# A nanobody against a Pseudomonas HigA2-like protein

The starting design is a nanobody that sits with CDR2 and CDR3 against a helical face of its target, a HigA2-like helix-turn-helix domain-containing protein from Pseudomonas. All structures and outcomes here are computed predictions, untested by experiment.

Target sequence: MINAETSSGNVYADLGLADADTMQAKARVVATMLQIIEELRLSFDCTARLAGIPEDELKAILAGQFRSHPLSALERIQKEIQQCTET

Starting nanobody: QVQLVESGGGSVQAGGSLRLSCAASGTTSSLFAMGWFRQAPGKEREGVAALVLFVGYAYYADSVKGRFTVSLDNAKNTVYLQMNSLKPEDTALYYCAAASGIRLGLLDEENYDYWGQGTQVTVSA

This is the structural model for those sequences.
């Protein structure tokens, strides 16, 4: 199953964040990134090169530090990684 | 420094359910993931389920998919493993583990930094 199986479905709402819905949407995009990385057995270095971002930035995003990134930016990163599976 | 305490183990008949809990304490703000592992007598310890905490993405071993569910209660710093449709082959010592900092391979025990002492689950036919 691609989707997260958590008790609440939105951990950011559980934490009481005002932007919880936006953060959940971002988290779902990042979860898709993690799934692709694991399925293709990619390294962080290779993934960062595919996404066109520094490795440290990628690691921060995957560790949950994505609040400052617009959803559209995270979606672009996910699409860059996804394209490896479509060719 | 992180401490993990498992609870909820016990004996149940096949087809039954148990819920394991793993309470984390200490410097938990740096945790990336928490996972459940099990070791049956005479076998190597194997990954069962894992959860990437702030992303909410869950990983499951094929042998437990559809039967086990991992979840998080942030208010209590507690991860749960709900085990349904239990089988005798699920009998094992179940361990909670936690990873500080980003990593992959979350069903591989080598990628975890902190470990609980384990809780026994016994499923009788």
């Amino acid at each position: 199953m691609i989707n997260a199986e958590t008790s609440s479905g939105n951990v950011y709402a559980d934490l009481g964040l005002a932007d919880a819905d936006t953060m959940q949407a971002k988290a779902r995009v990042v979860a898709t990134m993690l799934q692709i990385i694991e399925e293709l057995r990619l390294s962080f270095d290779c993934t960062a090169r595919l996404a066109g971002i520094p490795e440290d930035e990628l690691k921060a995003i995957l560790a949950g530090q994505f609040r400052s990134h617009p959803l559209s930016a995270l979606e672009r990163i996910q699409k860059e990684i996804q394209q490896c599976t479509e060719t | 420094q992180v401490q993990l305490v498992e609870s909820g183990g016990g004996s149940v008949q096949a087809g039954g359910s148990l819920r394991l809990s793993c309470a984390a304490s200490g410097t938990t703000s740096s945790l990336f993931a928490m996972g459940w592992f099990r070791q049956a007598p005479g076998k190597e310890r194997e990954g069962v389920a894992a959860l990437v905490l702030f992303v909410g993405y869950a990983y499951y071993a094929d042998s437990v998919k559809g039967r086990f569910t991992v979840s998080l209660d942030n208010a209590k710093n507690t991860v749960y493993l709900q085990m349904n449709s239990l089988k005798p082959e699920d009998t094992a010592l179940y361990y909670c583990a936690a990873a500080s900092g980003i990593r992959l391979g979350l069903l591989d025990e080598e990628n975890y930094d902190y470990w609980g002492q384990g809780t026994q689950v016994t499923v009788s036919a």

Numbering is sequential along each chain, with no antibody scheme. In CDR2, Val52, Val55, Tyr57 and Tyr59 line the target helix bearing Val30, Ala31, Leu34, Gln35 and Glu38, while the Phe54 backbone hydrogen-bonds to target Tyr12. CDR3 places Ile102 and Leu104 against target Phe44 and nearby residues. Each trial mutates the best design so far, called the reference.

## CDR1 and the contacts along the helix

Trial 1 mutates Ser29 to Phe in CDR1, where the serine has no lasting contact with the target. Predicted affinity is about the same, and the reference stays. The phenylalanine finds no partner either, although binder Tyr57 now touches target Leu34 and binder Asn74 touches target Val11.

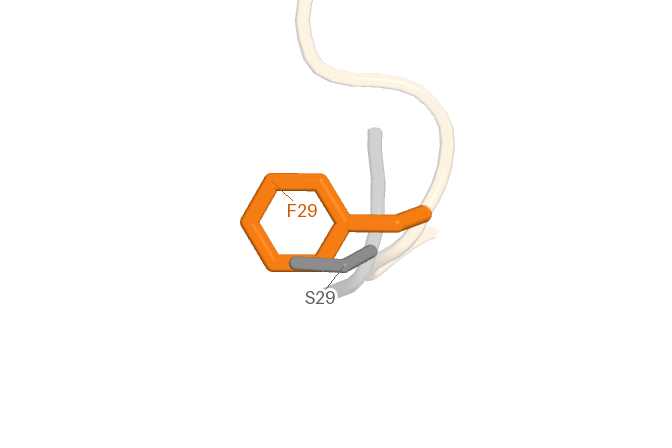
Ser29 to Phe, with the old side chain gray and the new one orange; target residues, blue in close-ups, are too distant to appear here. Each close-up shows one of several predicted models, with close polar atoms joined by dashes; only those that persist from model to model count as bonds in the text.

Trial 2 combines Ala58 to Pro with Tyr59 to Leu. The alanine makes no steady contact, while the tyrosine lies against target Glu38. Predicted affinity hardly moves, and neither mutation is kept. Leucine still meets Glu38 and proline stays clear of the target, suggesting that this packing does not require an aromatic ring.

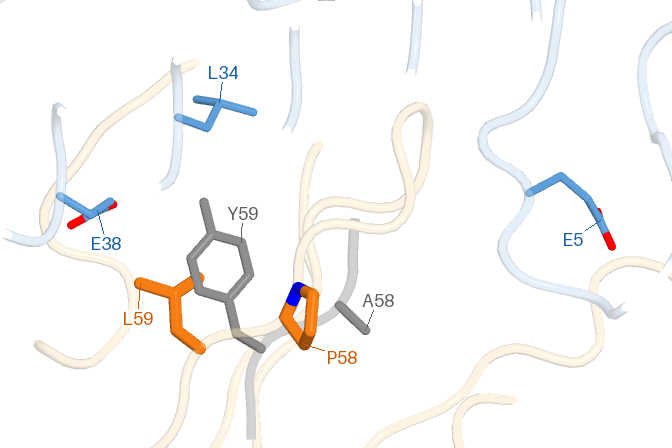
Tyr59 to Leu and Ala58 to Pro, with target Glu5, Leu34 and Glu38.

In trial 3, the mutations are Phe32 to Lys and Gly105 to Arg. The phenylalanine rests on target Ala63, and the glycine backbone hydrogen-bonds to target Glu38. This is a better predicted binder and becomes the reference. Both contacts survive, while binder Tyr57 gains target Leu34 and binder Tyr59 forms a hydrogen bond to Glu38. Added positive charge may suit this acidic target, but neither mutation can be credited separately.

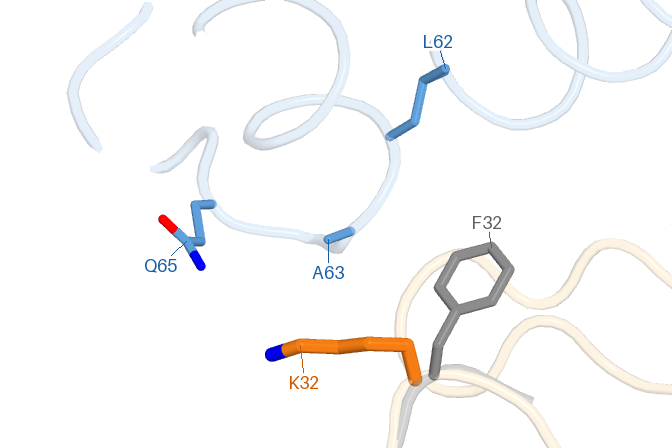
Phe32 to Lys, with target Leu62, Ala63 and Gln65.

Trial 4 changes Gly101 to Asp at a CDR3 position with no steady target contact. Predicted affinity holds level, so glycine stays. The pose shifts, but the aspartate engages nothing on the target, which may be why its charge is tolerated.

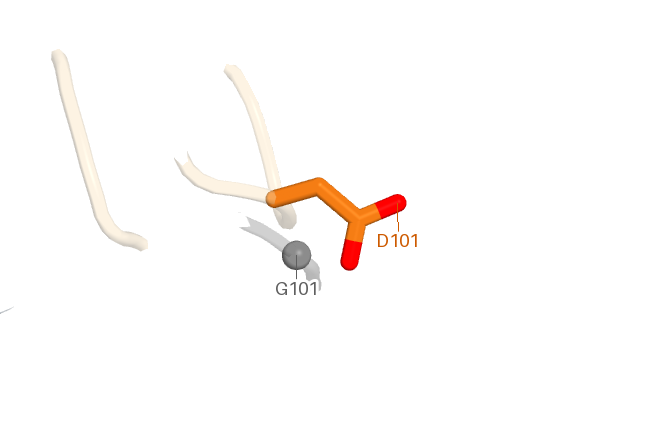
Gly101 to Asp, with no target residue near enough to draw.

Trial 5 pairs Val55 to Thr with Leu104 to Asp. The valine covers target Val30, Ala31 and Leu34, and the leucine meets target Ile37, Glu38 and Phe44. Predicted affinity falls sharply, and both are dropped. The nanobody can no longer be placed reliably. The likely cost is putting polar groups against nonpolar surfaces, including a carboxylate near Glu38.

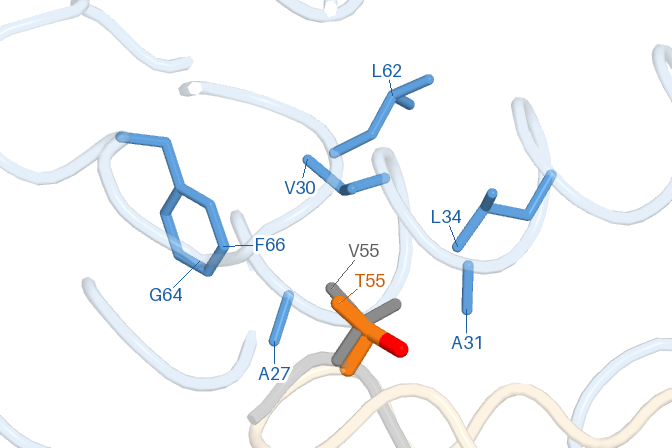
Val55 to Thr, with target residues including Val30, Ala31 and Leu34.

Trial 6 repeats Ser29 to Phe alongside Tyr57 to Phe. The serine is off the interface, while the tyrosine lies across target Ala31, Leu34 and Gln35. Predicted affinity rises, and both mutations enter the reference. Phe57 keeps those contacts and adds target Glu38, whereas Phe29 still has no partner. Binder Phe54 gains packing with target Tyr12 and Gly64, and binder Tyr59 gains Gln35 but loses its hydrogen bond to Glu38. Binder Lys32 and Leu104 release target Ala63 and Glu38, respectively. Since Phe29 alone was neutral earlier, the more hydrophobic ring at 57 is the likelier cause, though it is not tested alone.

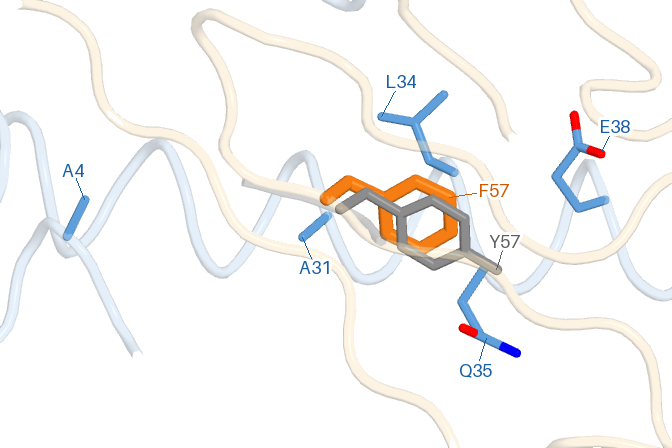
Tyr57 to Phe, with target Ala4, Ala31, Leu34, Gln35 and Glu38.

## The target's Phe44 patch and the adjoining helix

Trial 7 brings Tyr59 to Gln together with Leu104 to Tyr. The old tyrosine touches target Gln35 and Glu38, and the leucine sits against target Ile37, Ser43 and Phe44. The result is a poorer predicted binder and is set aside. In a shifted pose, Gln59 hydrogen-bonds to Glu38, but Tyr104 only grazes Phe44, and binder Arg105 loses its backbone bond to Glu38. The new polar contact apparently does not make up for a loosened CDR3.

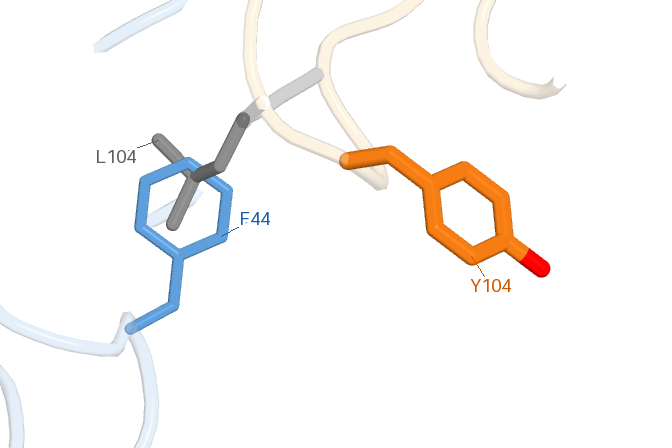
Leu104 to Tyr beside target Phe44, with the old binder laid onto the new pose.

Trial 8 mutates Ile102 to Phe, where the isoleucine contacts target Phe44, Lys59, Leu62 and Ala63. There is little change in predicted affinity, and the reference stands. The ring keeps all but Lys59. Elsewhere, binder Arg105 gains a hydrogen bond to the target Leu42 backbone, and binder Phe57 loses target Glu38. This patch seems to accept a larger hydrophobic group without rewarding it.

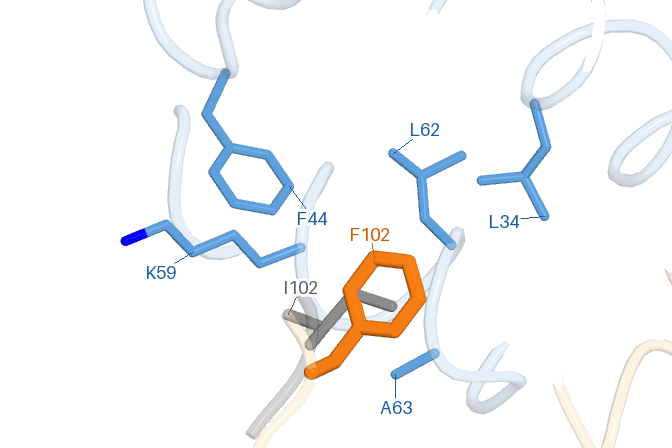
Ile102 to Phe, with target Leu34, Phe44, Lys59, Leu62 and Ala63.

Trial 9 combines Val52 to Leu and Phe54 to Val. The valine touches target Leu34, while the phenylalanine meets target Tyr12, Leu15 and Gly64 and bonds to Tyr12 through its backbone. Predicted affinity falls steeply, and the pair is discarded. No dependable pose remains to explain why. A longer residue at 52 might crowd the helix, or a beta-branched one at 54 might strain the loop.

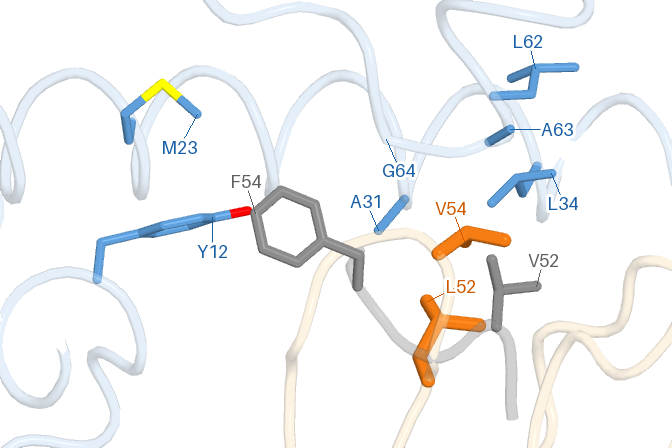
Phe54 to Val and Val52 to Leu, with target residues including Tyr12, Leu34 and Gly64.

Trial 10 makes Phe57 to Asn and Arg105 to Phe. The ring at 57 spans target Ala31, Leu34, Gln35 and Glu38. The arginine bonds to Glu38 through its backbone and, despite the like charge, lies against target Arg41 and hydrogen-bonds to that residue's backbone. This is a far poorer predicted binder, so neither is kept. The pose moves, with Asn57 bonding to the Ala31 backbone but giving up Gln35 and Glu38. Phe105 retains the Glu38 bond and loses the one to Arg41. Reduced helix coverage may outweigh any relief of charge repulsion.

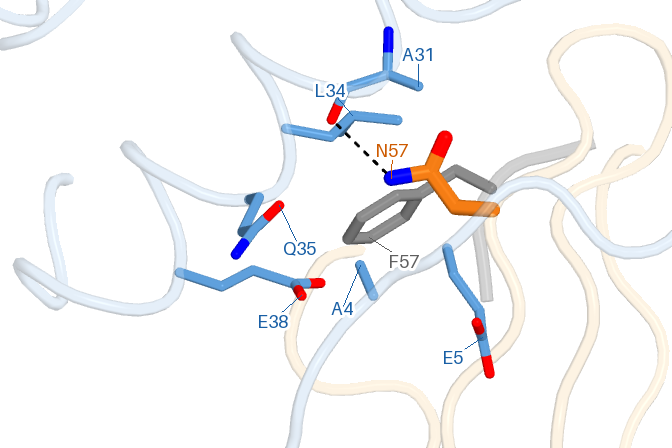
Phe57 to Asn, with target residues including Ala31, Leu34, Gln35 and Glu38.

In trial 11, Val52 to Thr accompanies Arg105 to Tyr, altering the contact with target Leu34 and those with target Glu38 and Arg41. Predicted affinity drops a long way, and the reference is unchanged. Tyr105 keeps the Glu38 bond and hydrogen-bonds to the backbones of target Arg41 and Leu42, but Thr52 scarcely reaches Leu34. As the pose shifts, binder Phe54, Phe57 and Tyr59 each lose some packing. Extra hydrogen bonding seems a poor trade for a well-seated CDR2, though either mutation could be responsible.

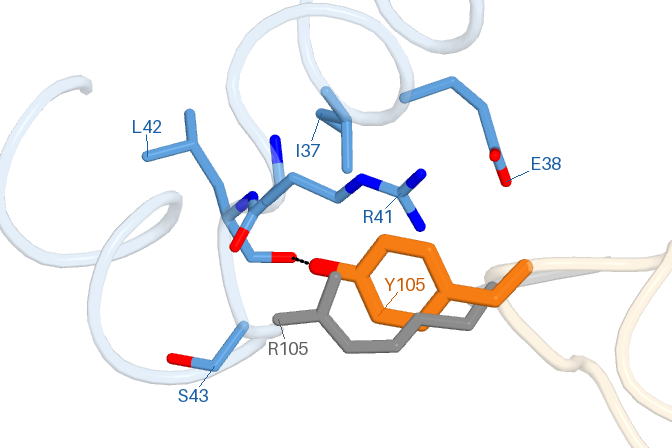
Arg105 to Tyr, with target Ile37, Glu38, Arg41, Leu42 and Ser43.

Trial 12 changes only Leu104 to Phe, at the contact with target Ile37, Ser43 and Phe44. The variant is a comparable predicted binder, and leucine stays. The ring merely brushes Phe44 in an altered pose. Binder Lys32 regains target Ala63, while binder Phe54 and Phe57 shed contacts. These changes do not explain the even outcome, and they caution against blaming trial 7 on lost packing at 104 alone.

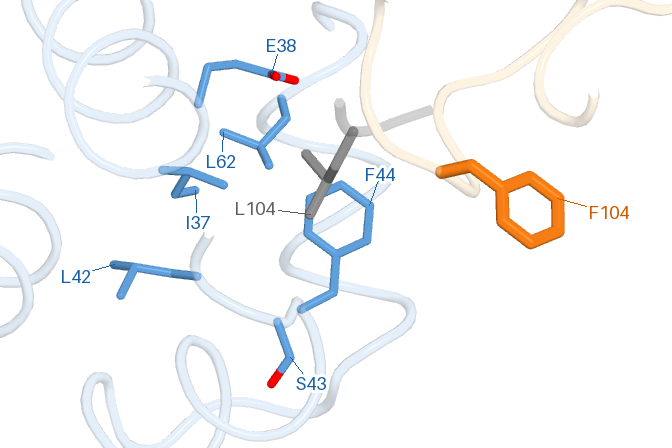
Leu104 to Phe, with target residues including Ile37, Ser43 and Phe44.

## The CDR2 tip and the surroundings of target Glu38

Trial 13 introduces Phe54 to Arg and Val55 to Tyr. The phenylalanine lies by target Tyr12, Leu15 and Gly64, and the valine by target Val30 and Ala31. A large fall in predicted affinity rules the pair out. The pose is too uncertain to assign contacts. Tyrosine may be too bulky so close to the helix, and arginine may fit poorly among largely nonpolar neighbors.

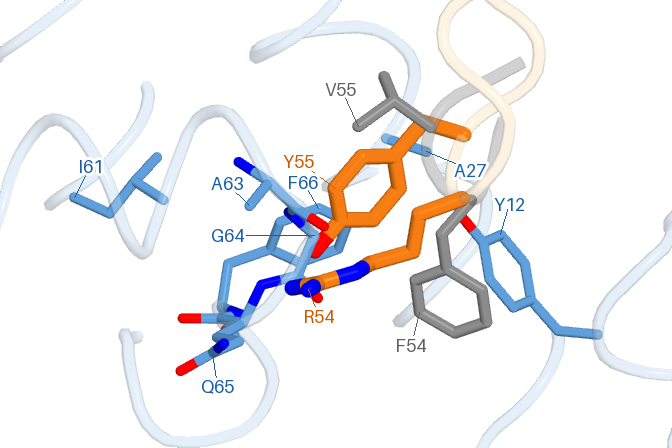
Val55 to Tyr and Phe54 to Arg, laid onto the earlier design's pose, with target residues including Tyr12, Ala27 and Gly64.

Trial 14 pairs Tyr59 to Ser with Leu106 to Ile. The tyrosine covers target Gln35 and Glu38, while the leucine both touches Glu38 and bonds to it through its backbone. Predicted affinity falls, and neither goes forward. Ser59 has no steady contact and Ile106 hardly meets Glu38. The shifted pose gives binder Arg105 a salt bridge to that glutamate, but this apparently cannot replace the contacts lost around it.

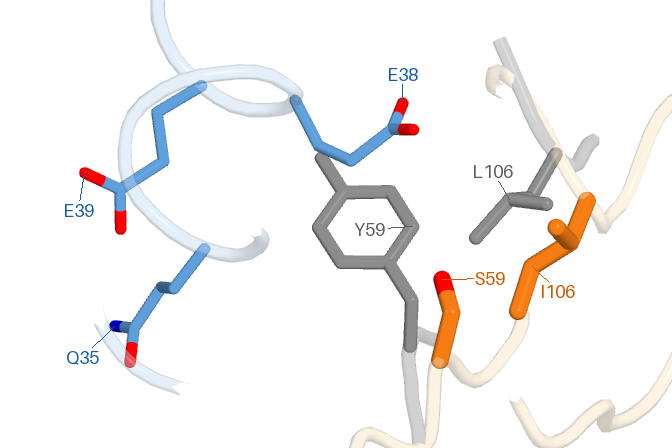
Tyr59 to Ser and Leu106 to Ile, with target Gln35, Glu38 and Glu39.

Trial 15 combines Phe57 to Ile and Leu106 to Phe. Both old residues touch target Glu38, and Phe57 also covers target Ala31, Leu34 and Gln35. The variant is a much poorer predicted binder and is dropped. Ile57 holds only Ala31 and Gln35. Phe106 reaches Leu34 and Glu38 but lacks the backbone bond, and binder Val52 loses Leu34 as the pose changes. Redistributing bulk probably unseats the loops, even though both replacements are hydrophobic.

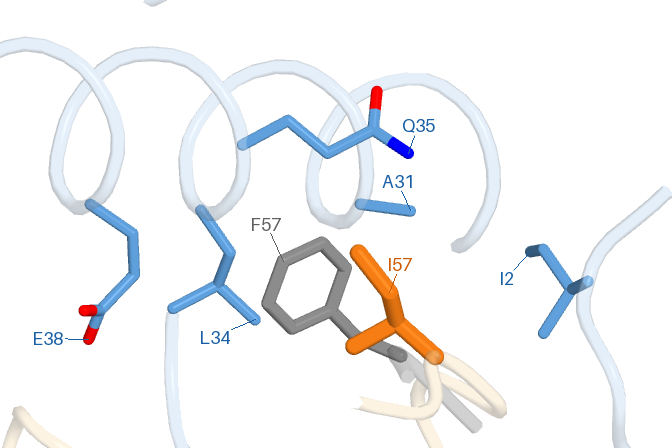
Phe57 to Ile, with target Ile2, Ala31, Leu34, Gln35 and Glu38.

Trial 16 mutates Phe54 to Gly. The old residue contacts target Tyr12, Leu15 and Gly64, with a backbone hydrogen bond to Tyr12. Predicted affinity rises, making this the reference. Gly54 only skims target Tyr12, Ala63 and Gly64, and binder Phe57 loses target Glu38, so the contacts do not account for the gain. Glycine may let the CDR2 turn adopt a less strained backbone shape.

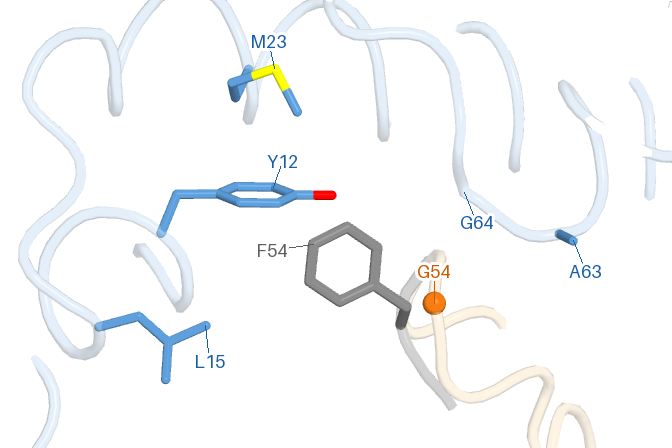
Phe54 to Gly, with target Tyr12, Leu15, Met23, Ala63 and Gly64.

## The aliphatic side chains of CDR3

Trial 17 makes Ile102 to Val and Arg103 to Lys. The isoleucine meets target Phe44, Lys59, Leu62 and Ala63, while the arginine just grazes Phe44. This gives a poorer predicted binder, which is not kept. Lys103 makes the same marginal contact, but Val102 no longer reaches Lys59 or Leu62. The shorter side chain plausibly leaves the patch underfilled.

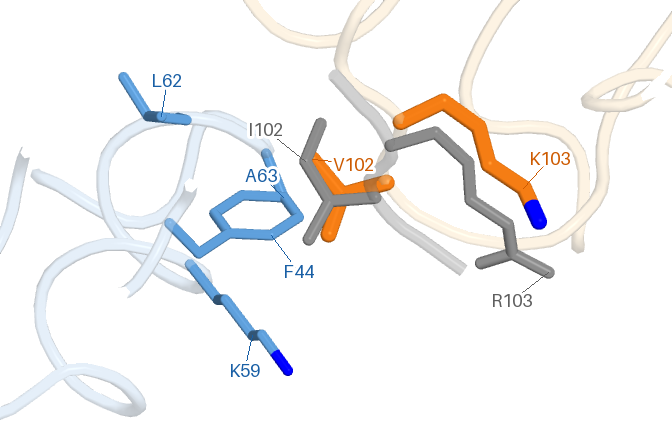
Ile102 to Val and Arg103 to Lys, with target Phe44, Lys59, Leu62 and Ala63.

Trial 18 changes Leu106 to Arg, where the leucine rests against target Glu38 and bonds to it through its backbone. Predicted affinity falls heavily, so leucine remains. No reliable pose emerges, despite the opposite charges. This position may be too enclosed for a long, charged side chain.

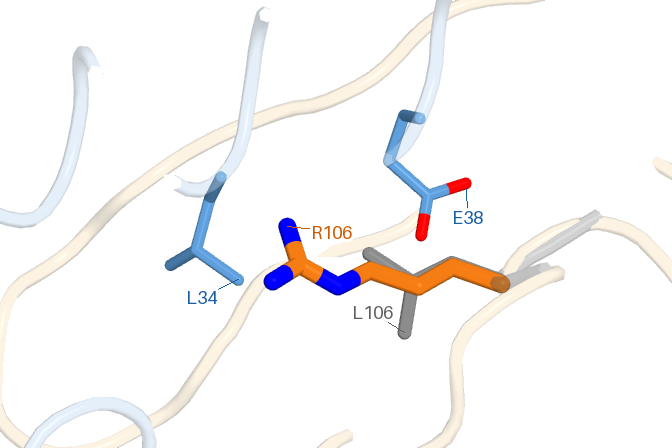
Leu106 to Arg, laid onto the earlier design's pose, with target Leu34 and Glu38.

Trial 19 pairs Ile102 to Val with Glu109 to Gln. The isoleucine touches target Phe44, Lys59, Leu62 and Ala63, and the glutamate has no steady partner. Predicted affinity falls, and the reference stands. Val102 again loses Lys59 and Leu62, while Gln109 stays off the target. The same loss with different companions points toward the valine, although no trial isolates it.

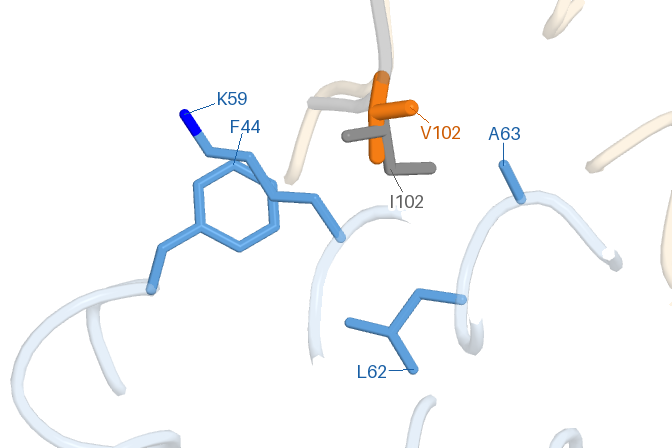
Ile102 to Val, with target Phe44, Lys59, Leu62 and Ala63.

## The whole interface

The best design comes from trial 16 and carries Ser29 to Phe, Phe32 to Lys, Phe54 to Gly, Tyr57 to Phe and Gly105 to Arg. It is a far better predicted binder than the start, with a confidently modelled interface.

Final nanobody: QVQLVESGGGSVQAGGSLRLSCAASGTTFSLKAMGWFRQAPGKEREGVAALVLGVGFAYYADSVKGRFTVSLDNAKNTVYLQMNSLKPEDTALYYCAAASGIRLRLLDEENYDYWGQGTQVTVSA

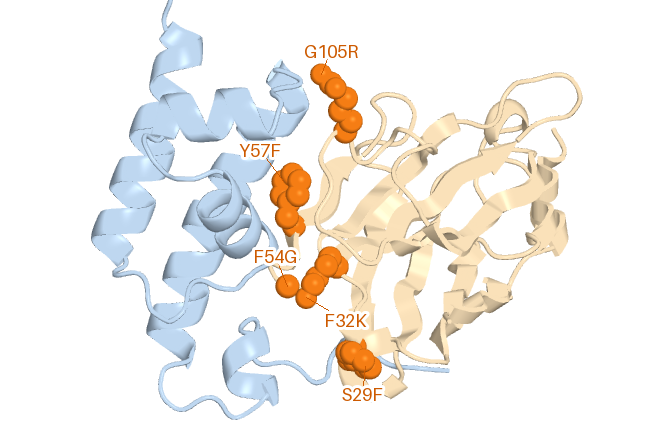
The final complex, with the target pale blue, the binder pale orange and side chains that differ from the start as orange spheres.

Along the target helix from Val30 to Glu38, the predictions favor a closely fitted, mostly nonpolar CDR2. That means compact valines at binder positions 52 and 55, phenylalanine at 57, and tyrosine or perhaps leucine at 59. At 54 they prefer glycine to phenylalanine, despite the ring's contacts.

In CDR3, they favor a hydrophobic residue at 102 long enough to reach target Leu62, either isoleucine or phenylalanine, and leucine or phenylalanine at 104 near target Phe44. The backbones of binder Arg105 and Leu106 hold target Glu38, and binder Asp108, never varied, forms a salt bridge with target Arg41.

The predictions disfavor designs that put polar or charged side chains at 52, 55, 57 or 104, enlarge the CDR2 valines, shorten 102, cut 59 down to serine, make 105 aromatic or replace Leu106. Apart from Leu106 to Arg, these warnings rest on paired mutations. Across those pairs, a new hydrogen bond or salt bridge repeatedly fails to rescue predicted affinity when the surrounding packing is lost.